The site on the XACb0070 ribbon-helix-helix domain-containing protein posed a problem of mixed chemistry. Along its largely helical length, greasy and aromatic side chains alternate with charged ones, so a binder has to cover the hydrophobic patches without burying charges that lack a partner.

The target sequence was: MPDPTKTRWTLTVSKETDVALRSFLAQRGLKKGDLSLFVEEAVKWRILDQTINEARAQFADLPVEMMQALVDEASEAVKSELRQALSESRTLDH

The starting design, a 90-residue minibinder, was: SLARKMMENVEVVAEQLFKFLKKQSAEEVKEALLEEKKQVPPSRAEEAGEIIEEILEAMGEGNDEKTFLNVKRFVILLAGAMEEAAKANQ

A model of the two together, with the target as the first chain:
Amino acid sequence: MPDPTKTRWTLTVSKETDVALRSFLAQRGLKKGDLSLFVEEAVKWRILDQTINEARAQFADLPVEMMQALVDEASEAVKSELRQALSESRTLDH
Amino acid sequence: SLARKMMENVEVVAEQLFKFLKKQSAEEVKEALLEEKKQVPPSRAEEAGEIIEEILEAMGEGNDEKTFLNVKRFVILLAGAMEEAAKANQ
Repeated sequence: MPDPTKTRWTLTVSKETDVALRSFLAQRGLKKGDLSLFVEEAVKWRILDQTINEARAQFADLPVEMMQALVDEASEAVKSELRQALSESRTLDH
Repeated sequence: SLARKMMENVEVVAEQLFKFLKKQSAEEVKEALLEEKKQVPPSRAEEAGEIIEEILEAMGEGNDEKTFLNVKRFVILLAGAMEEAAKANQ
């Protein structure tokens, strides 16, 4: 029965890339099924990286000083949330 | 406002990054975050390194809230990187 959470890919890659990947996996004792796992993980990281880059592009027109101020404000807000969360956690554990 | 839009984007990215990192080993997390740190502005690189250490610590403790908040801090630095990178490419 086909697994509804999976799909099959057919890809063409350069011979150089294929050799490099197979050598890498073989050196670490990884099995054939580990090729798919390695590729899926690499693609997920690449997609995440592109998502981050697209978010940054939304602010590309800002003056450097304004971007720095936004970064500082956001960073301090999250640091405040972190301090509060740690305080509340210790109170609740009592 | 621009601050609100920034935080909305950061939250989306941080949630995706947090879920991804939880599926990785501590070594894989460290390697991945150090690779992403290369995109952080040079003026913030030391701060980014400290945040990576805090992410790894929080993950080792199993503290999801602390981990997520520190991941959000890291994403904020990535979001601020575009202007310095553009200048460096001149």

All structures and changes in binding described here were predicted by computation, and none was confirmed by measurement. Each design made one edit to the current lead, the best binder so far. At first that was the starting design, which could not be placed on the target with confidence.

## Ile76Met

Following Ile76Met, the binder was predicted to hold the target less tightly, and the edit was dropped. It replaced a branched side chain in the binder's fourth helix with a longer, more flexible one. Neither version had a reliable pose, so contacts could not explain the loss.

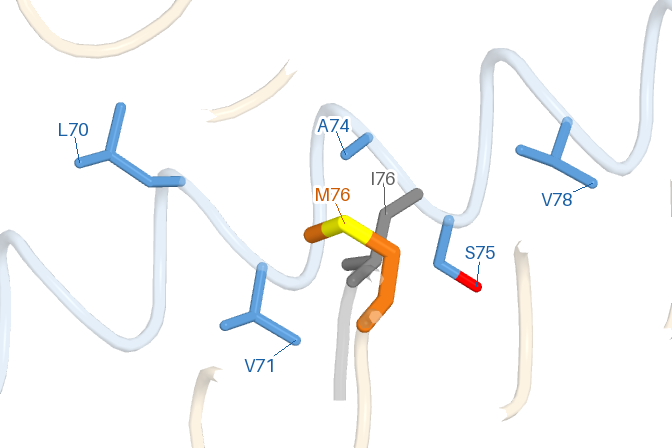
Ile76Met, with the old side chain in gray, the new one in orange, and target residues including Val71, Ala74 and Val78 in blue. Only one of the repeated predictions is pictured each time, with dashes for its possible hydrogen bonds; some don't hold up in repeat predictions, and the text doesn't count them.

## Asn9Asp

The Asn9Asp variant kept about the same predicted affinity and was not carried forward. The edit put a negative charge on the binder's first helix with little change in shape. How the binder sat on the target remained uncertain.

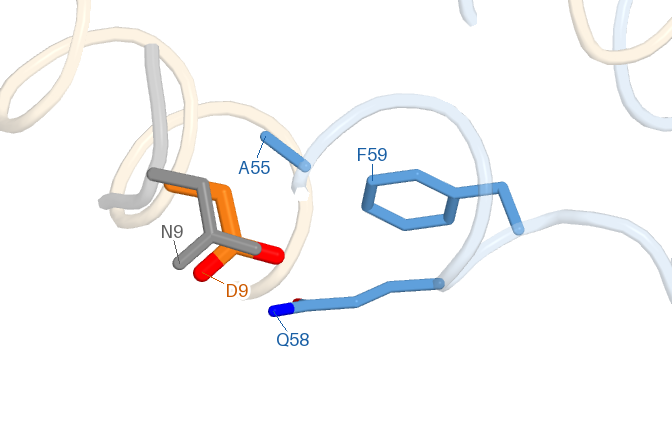
Asn9Asp with target Ala55, Gln58 and Phe59.

## Arg73Phe

Engineered into the current lead, Arg73Phe loosened predicted binding and was set aside. The binder's fourth helix traded a flexible, positively charged side chain for an aromatic ring. Without a trustworthy pose before or after, the cause stayed unclear.

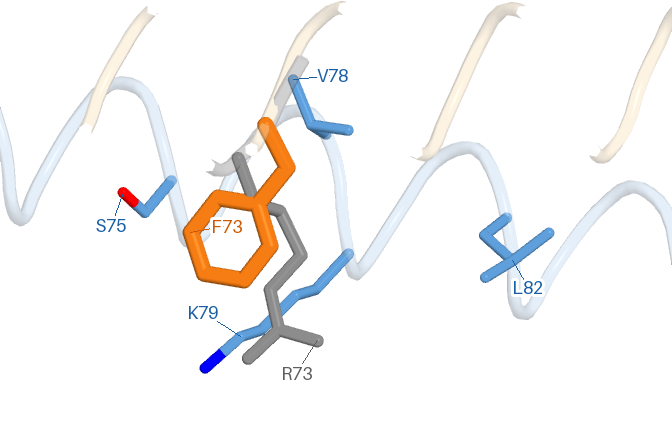
Arg73Phe with target Ser75, Val78, Lys79 and Leu82.

## Glu65Phe

Computed binding after Glu65Phe was on par with that of the current lead. This design could be placed on the target, with the new ring on its fourth helix resting against target Ala85. That small hydrophobic contact brought no clear advantage, and the starting design stayed in place.

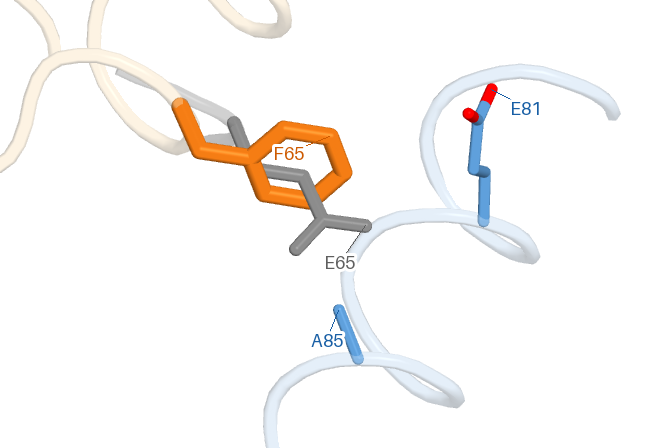
Glu65Phe with target Glu81 and Ala85.

## Phe20Ile

Against the current lead, Phe20Ile won on predicted binding by a wide margin. Where the phenylalanine version had no dependable pose, the isoleucine on the binder's first helix settled against target Lys44 and Trp45. Both side chains are hydrophobic, so shape probably mattered: a compact, branched group may fit beside the tryptophan ring and the lysine's carbon chain more easily than a bulky ring does. This design became the current lead.

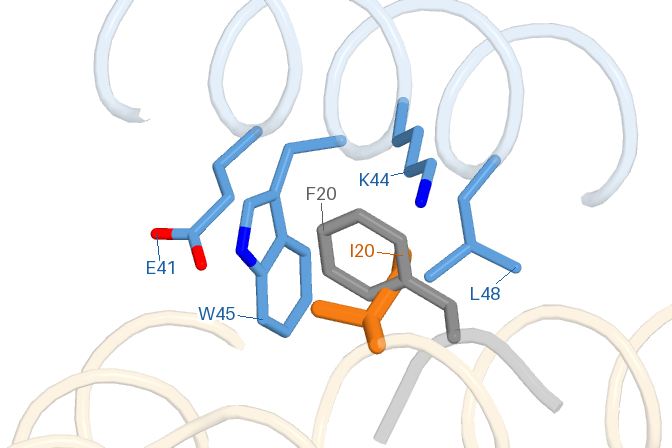
Phe20Ile with target Glu41, Lys44, Trp45 and Leu48.

## Met82Ser

Following Met82Ser, the binder was expected to bind more tightly, and the edit was kept. The methionine on the fourth helix had leaned on target Arg56, whereas the serine made no lasting contact in this design. Elsewhere, binder Ile20 reached target Leu48, and binder Leu21 lost touch with target Trp45. Removing bulk may have let the binder seat itself better, though the contacts did not settle the question.

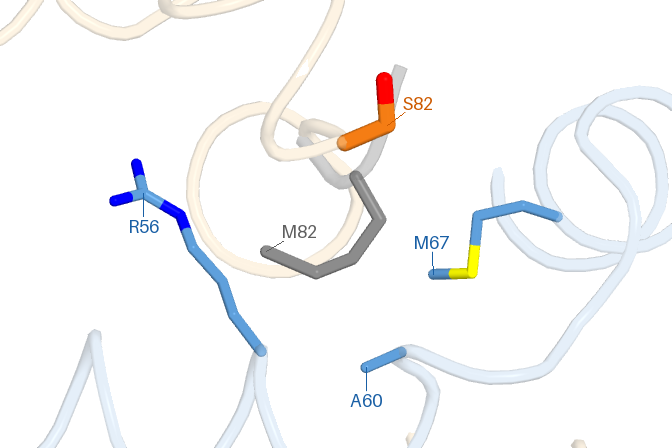
Met82Ser with target Arg56, Ala60 and Met67.

## Ala79Trp

The Ala79Trp variant roughly kept its modelled affinity and was not adopted. On the binder's fourth helix, alanine had only grazed target Ala55, Arg56 and Met67, while tryptophan pressed against these and Phe59. Binder Gln16, Leu21 and Ala86 also picked up target Leu48, Trp45 and Val64, respectively, as binder Val13 lost target Thr51. The cost of accommodating so large a ring may have offset the added packing.

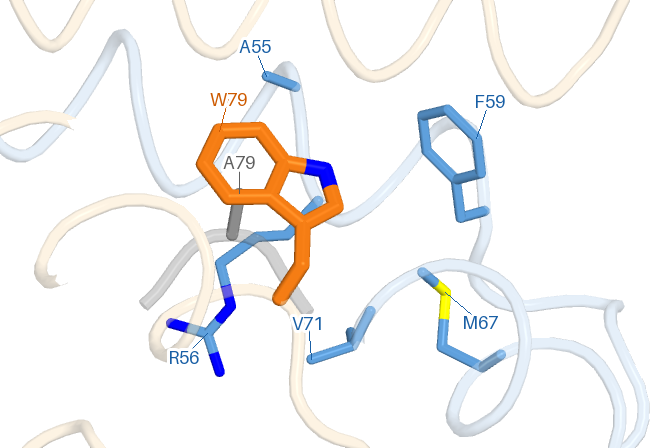
Ala79Trp with target Ala55, Arg56, Phe59 and Met67.

## Glu65Ser

Built into the current lead, Glu65Ser preserved predicted binding and was left behind. The glutamate had just brushed target Ala85, and the shorter serine had no consistent partner. Together with the earlier phenylalanine, this suggested that binder position 65 contributed little.

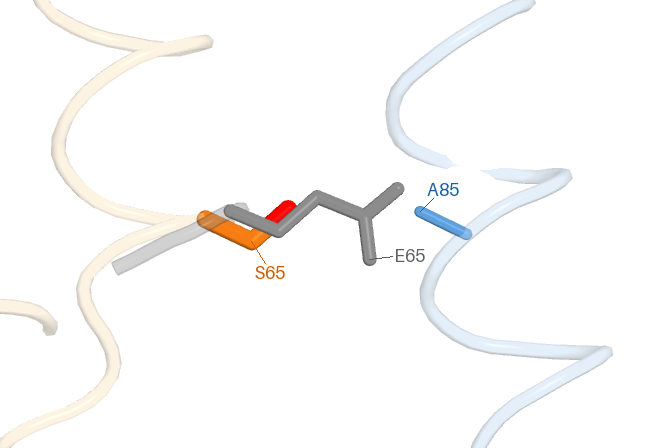
Glu65Ser with target Ala85.

## Ser25Glu

Modelled binding after Ser25Glu matched that of the current lead, which stayed unchanged. Neither residue at this binder loop position engaged the target steadily, so the new charge probably faced water. Binder Leu21 regained target Trp45 without evident benefit.

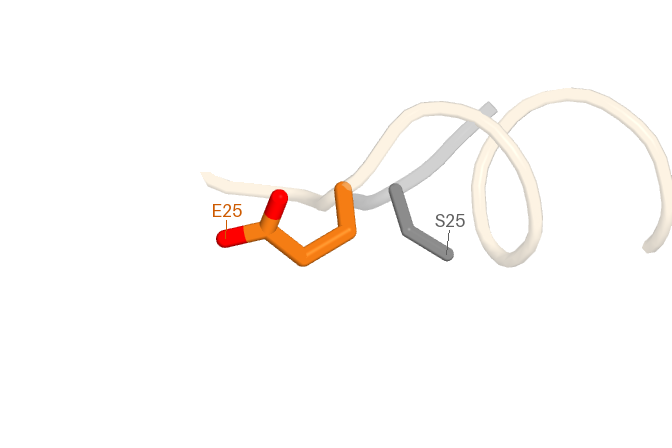
Ser25Glu, with no target residue near enough to be drawn.

## Ala79Ile

Against the current lead, Ala79Ile was predicted to win on binding, and it joined Phe20Ile and Met82Ser. In place of alanine's glancing contacts, isoleucine packed against target Ala55 and Phe59. Binder Lys5 gained a hydrogen bond to the backbone of target Gln58, and binder Leu21 returned to target Trp45. Since tryptophan had only tied here, this patch seemed to suit a medium-sized hydrophobic group, large enough to reach it yet easy to accommodate.

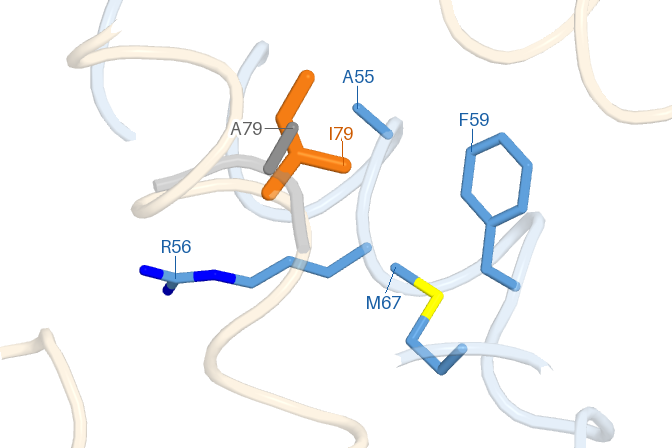
Ala79Ile with target Ala55, Arg56, Phe59 and Met67.

## Lys23Glu

Following Lys23Glu, the binder was expected to bind about as tightly as the current lead. The lysine on the first helix had sat near the like charge of target Lys44, and glutamate turned that encounter into a salt bridge. Water weakens exposed charge interactions, which may be why this made so little difference. The edit was not kept.

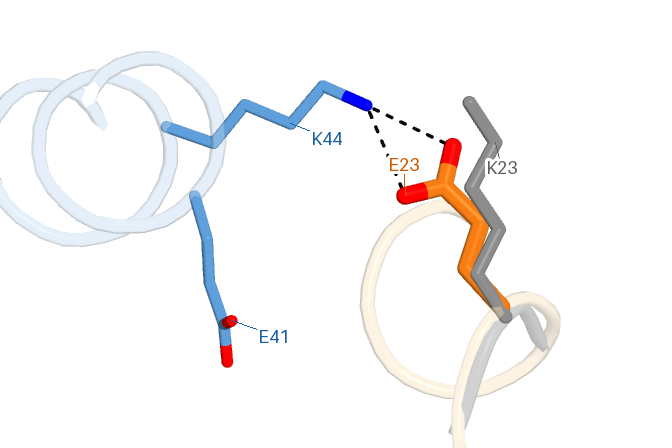
Lys23Glu with target Glu41 and Lys44.

## Lys5Arg

The Lys5Arg variant retained its computed affinity, and lysine stayed. On the binder's first helix, arginine still lay against target Phe59 but gave up the packing on target Gln58 and the hydrogen bond to its backbone. That bond therefore seemed dispensable.

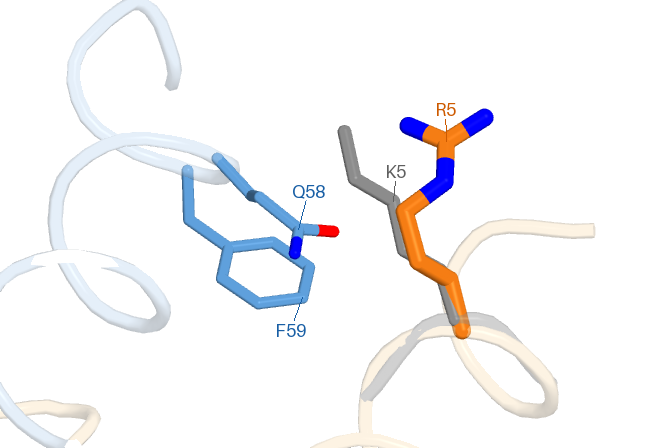
Lys5Arg with target Gln58 and Phe59.

## Phe74Leu

Introduced into the current lead, Phe74Leu left predicted binding about the same and was passed over. Although this position lay on the binder's fourth helix, neither side chain made sustained contact with the target, consistent with the lack of effect.

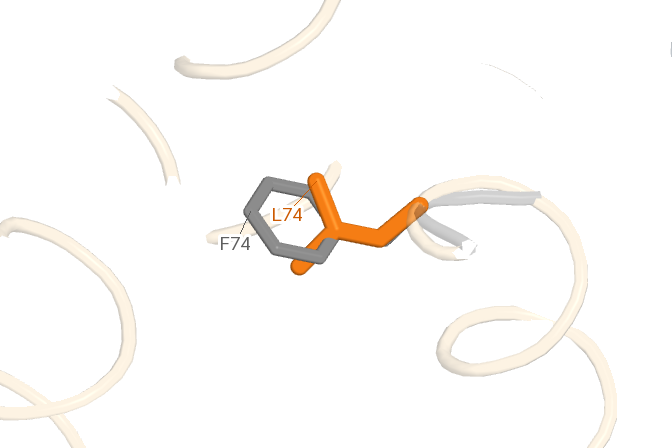
Phe74Leu, with no target residue close enough to appear.

## Arg73Gly

Predicted binding after Arg73Gly was level with that of the current lead, so arginine remained. It had lain along target Val78 and Lys79, whereas glycine scarcely reached Val78, and binder Leu69 and Lys72 lost that valine too. The contacts did not explain the tie. Phenylalanine's earlier loss here may have reflected the added ring more than the missing arginine.

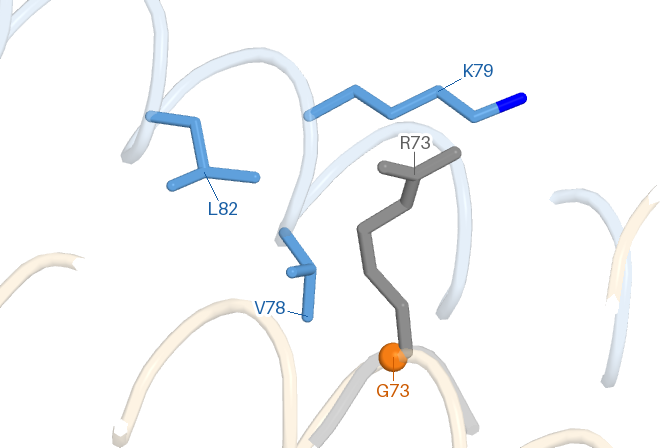
Arg73Gly with target Val78, Lys79 and Leu82.

## Ile76Phe

Against the current lead, Ile76Phe lost heavily on predicted binding and was discarded. Isoleucine had nestled among target Val71, Ala74 and Val78, but phenylalanine kept only Ala74. Binder Lys5 lost its hydrogen bond to target Gln58, and binder Met7 and Lys72 parted from target Ala74 and Val78, respectively, although binder Gln39 gained a backbone hydrogen bond to target Arg56. The ring probably fitted poorly and shifted the wider interface. Methionine had also fared worse in the starting design, suggesting a need for a compact, branched shape.

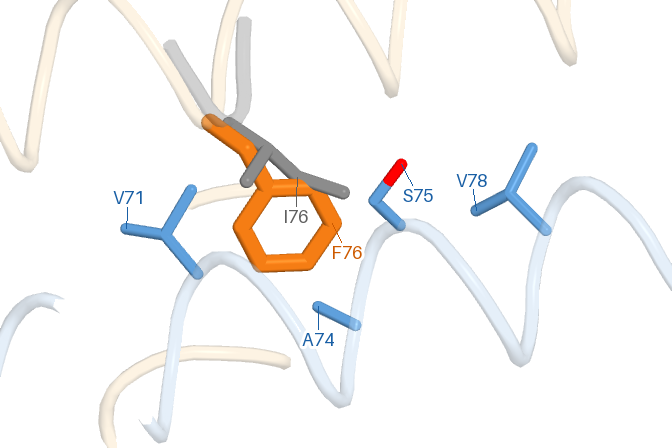
Ile76Phe with target Val71, Ala74, Ser75 and Val78.

## Asn9Lys

Following Asn9Lys, the binder was modelled to hold on about as tightly as before, and the edit was not retained. Both residues touched target Ala55, but lysine exchanged asparagine's hydrogen bond to target Gln58 for simple packing. As aspartate had also tied, charge seemed to matter little here.

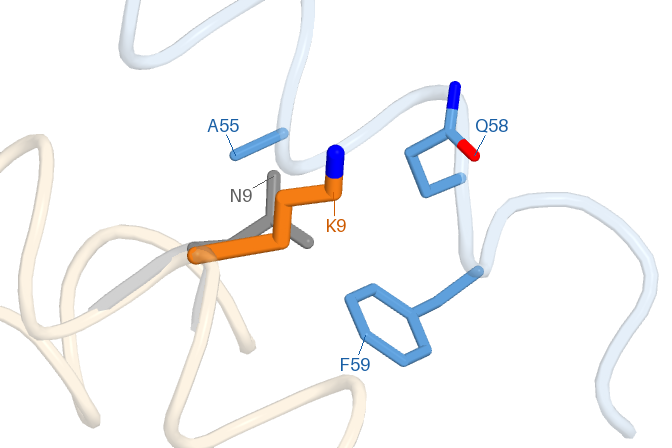
Asn9Lys with target Ala55, Gln58 and Phe59.

## Val12Lys

The Val12Lys variant kept its predicted affinity and did not replace the current lead. From the binder's first helix, valine had skimmed target Thr51, and the longer lysine lay more fully against it. The cost of restraining a flexible chain may have cancelled any benefit.

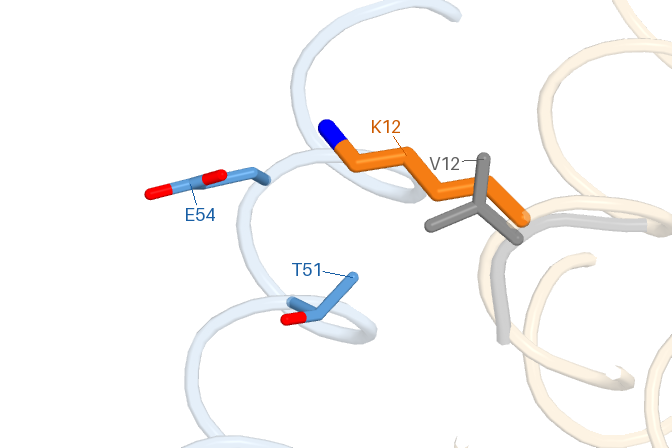
Val12Lys with target Thr51 and Glu54.

## Lys87His

Placed in the current lead, Lys87His preserved computed binding and was not taken up. Near the end of the binder's fourth helix, neither residue had a stable target contact to gain or lose.

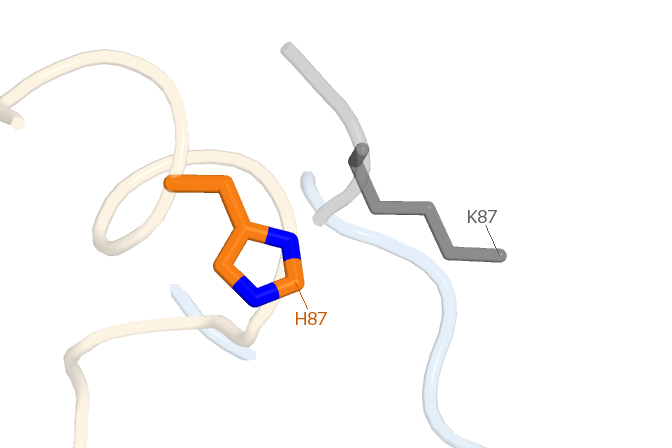
Lys87His, with the old binder laid onto the new pose and no target residue close enough to draw.

## The best design and what the target favored

The best design combined Phe20Ile, Ala79Ile and Met82Ser. It ranked far above the start in predicted binding, and its interface was modelled with confidence.

Its sequence was: SLARKMMENVEVVAEQLFKILKKQSAEEVKEALLEEKKQVPPSRAEEAGEIIEEILEAMGEGNDEKTFLNVKRFVILLIGASEEAAKANQ

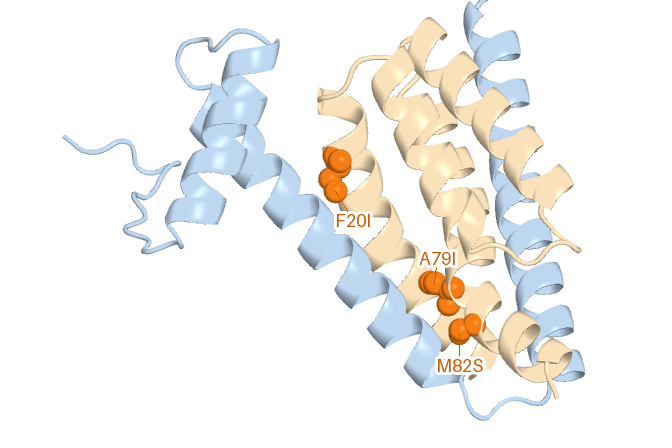
The whole final complex, with the target in pale blue, the binder in pale orange, and side chains that differ from the start as orange spheres.

The binder's first and fourth helices carried most of the interface. On the first, Leu17, Ile20 and Leu21 gathered around target Trp45, while Leu2 and Met6 covered target Leu70. On the fourth, Ile79 met target Ala55 and Phe59, Ile76 met target Val71, Ala74 and Val78, and Leu69 reached target Leu82. Polar links included binder Gln39 with target Arg56 and binder Arg44 with target Asp72, though neither binder residue was edited.

The predictions favored compact, branched hydrophobic side chains at binder positions 20, 76 and 79, with isoleucine the best tried at each, and a small serine over methionine at 82. They argued against phenylalanine at 20 and 76 most strongly, and also against methionine at 76 and phenylalanine at 73. Tryptophan at 79, a salt bridge at 23 and edits away from the interface offered no clear gain, so a close fit to the hydrophobic patches appeared to matter more than adding contacts.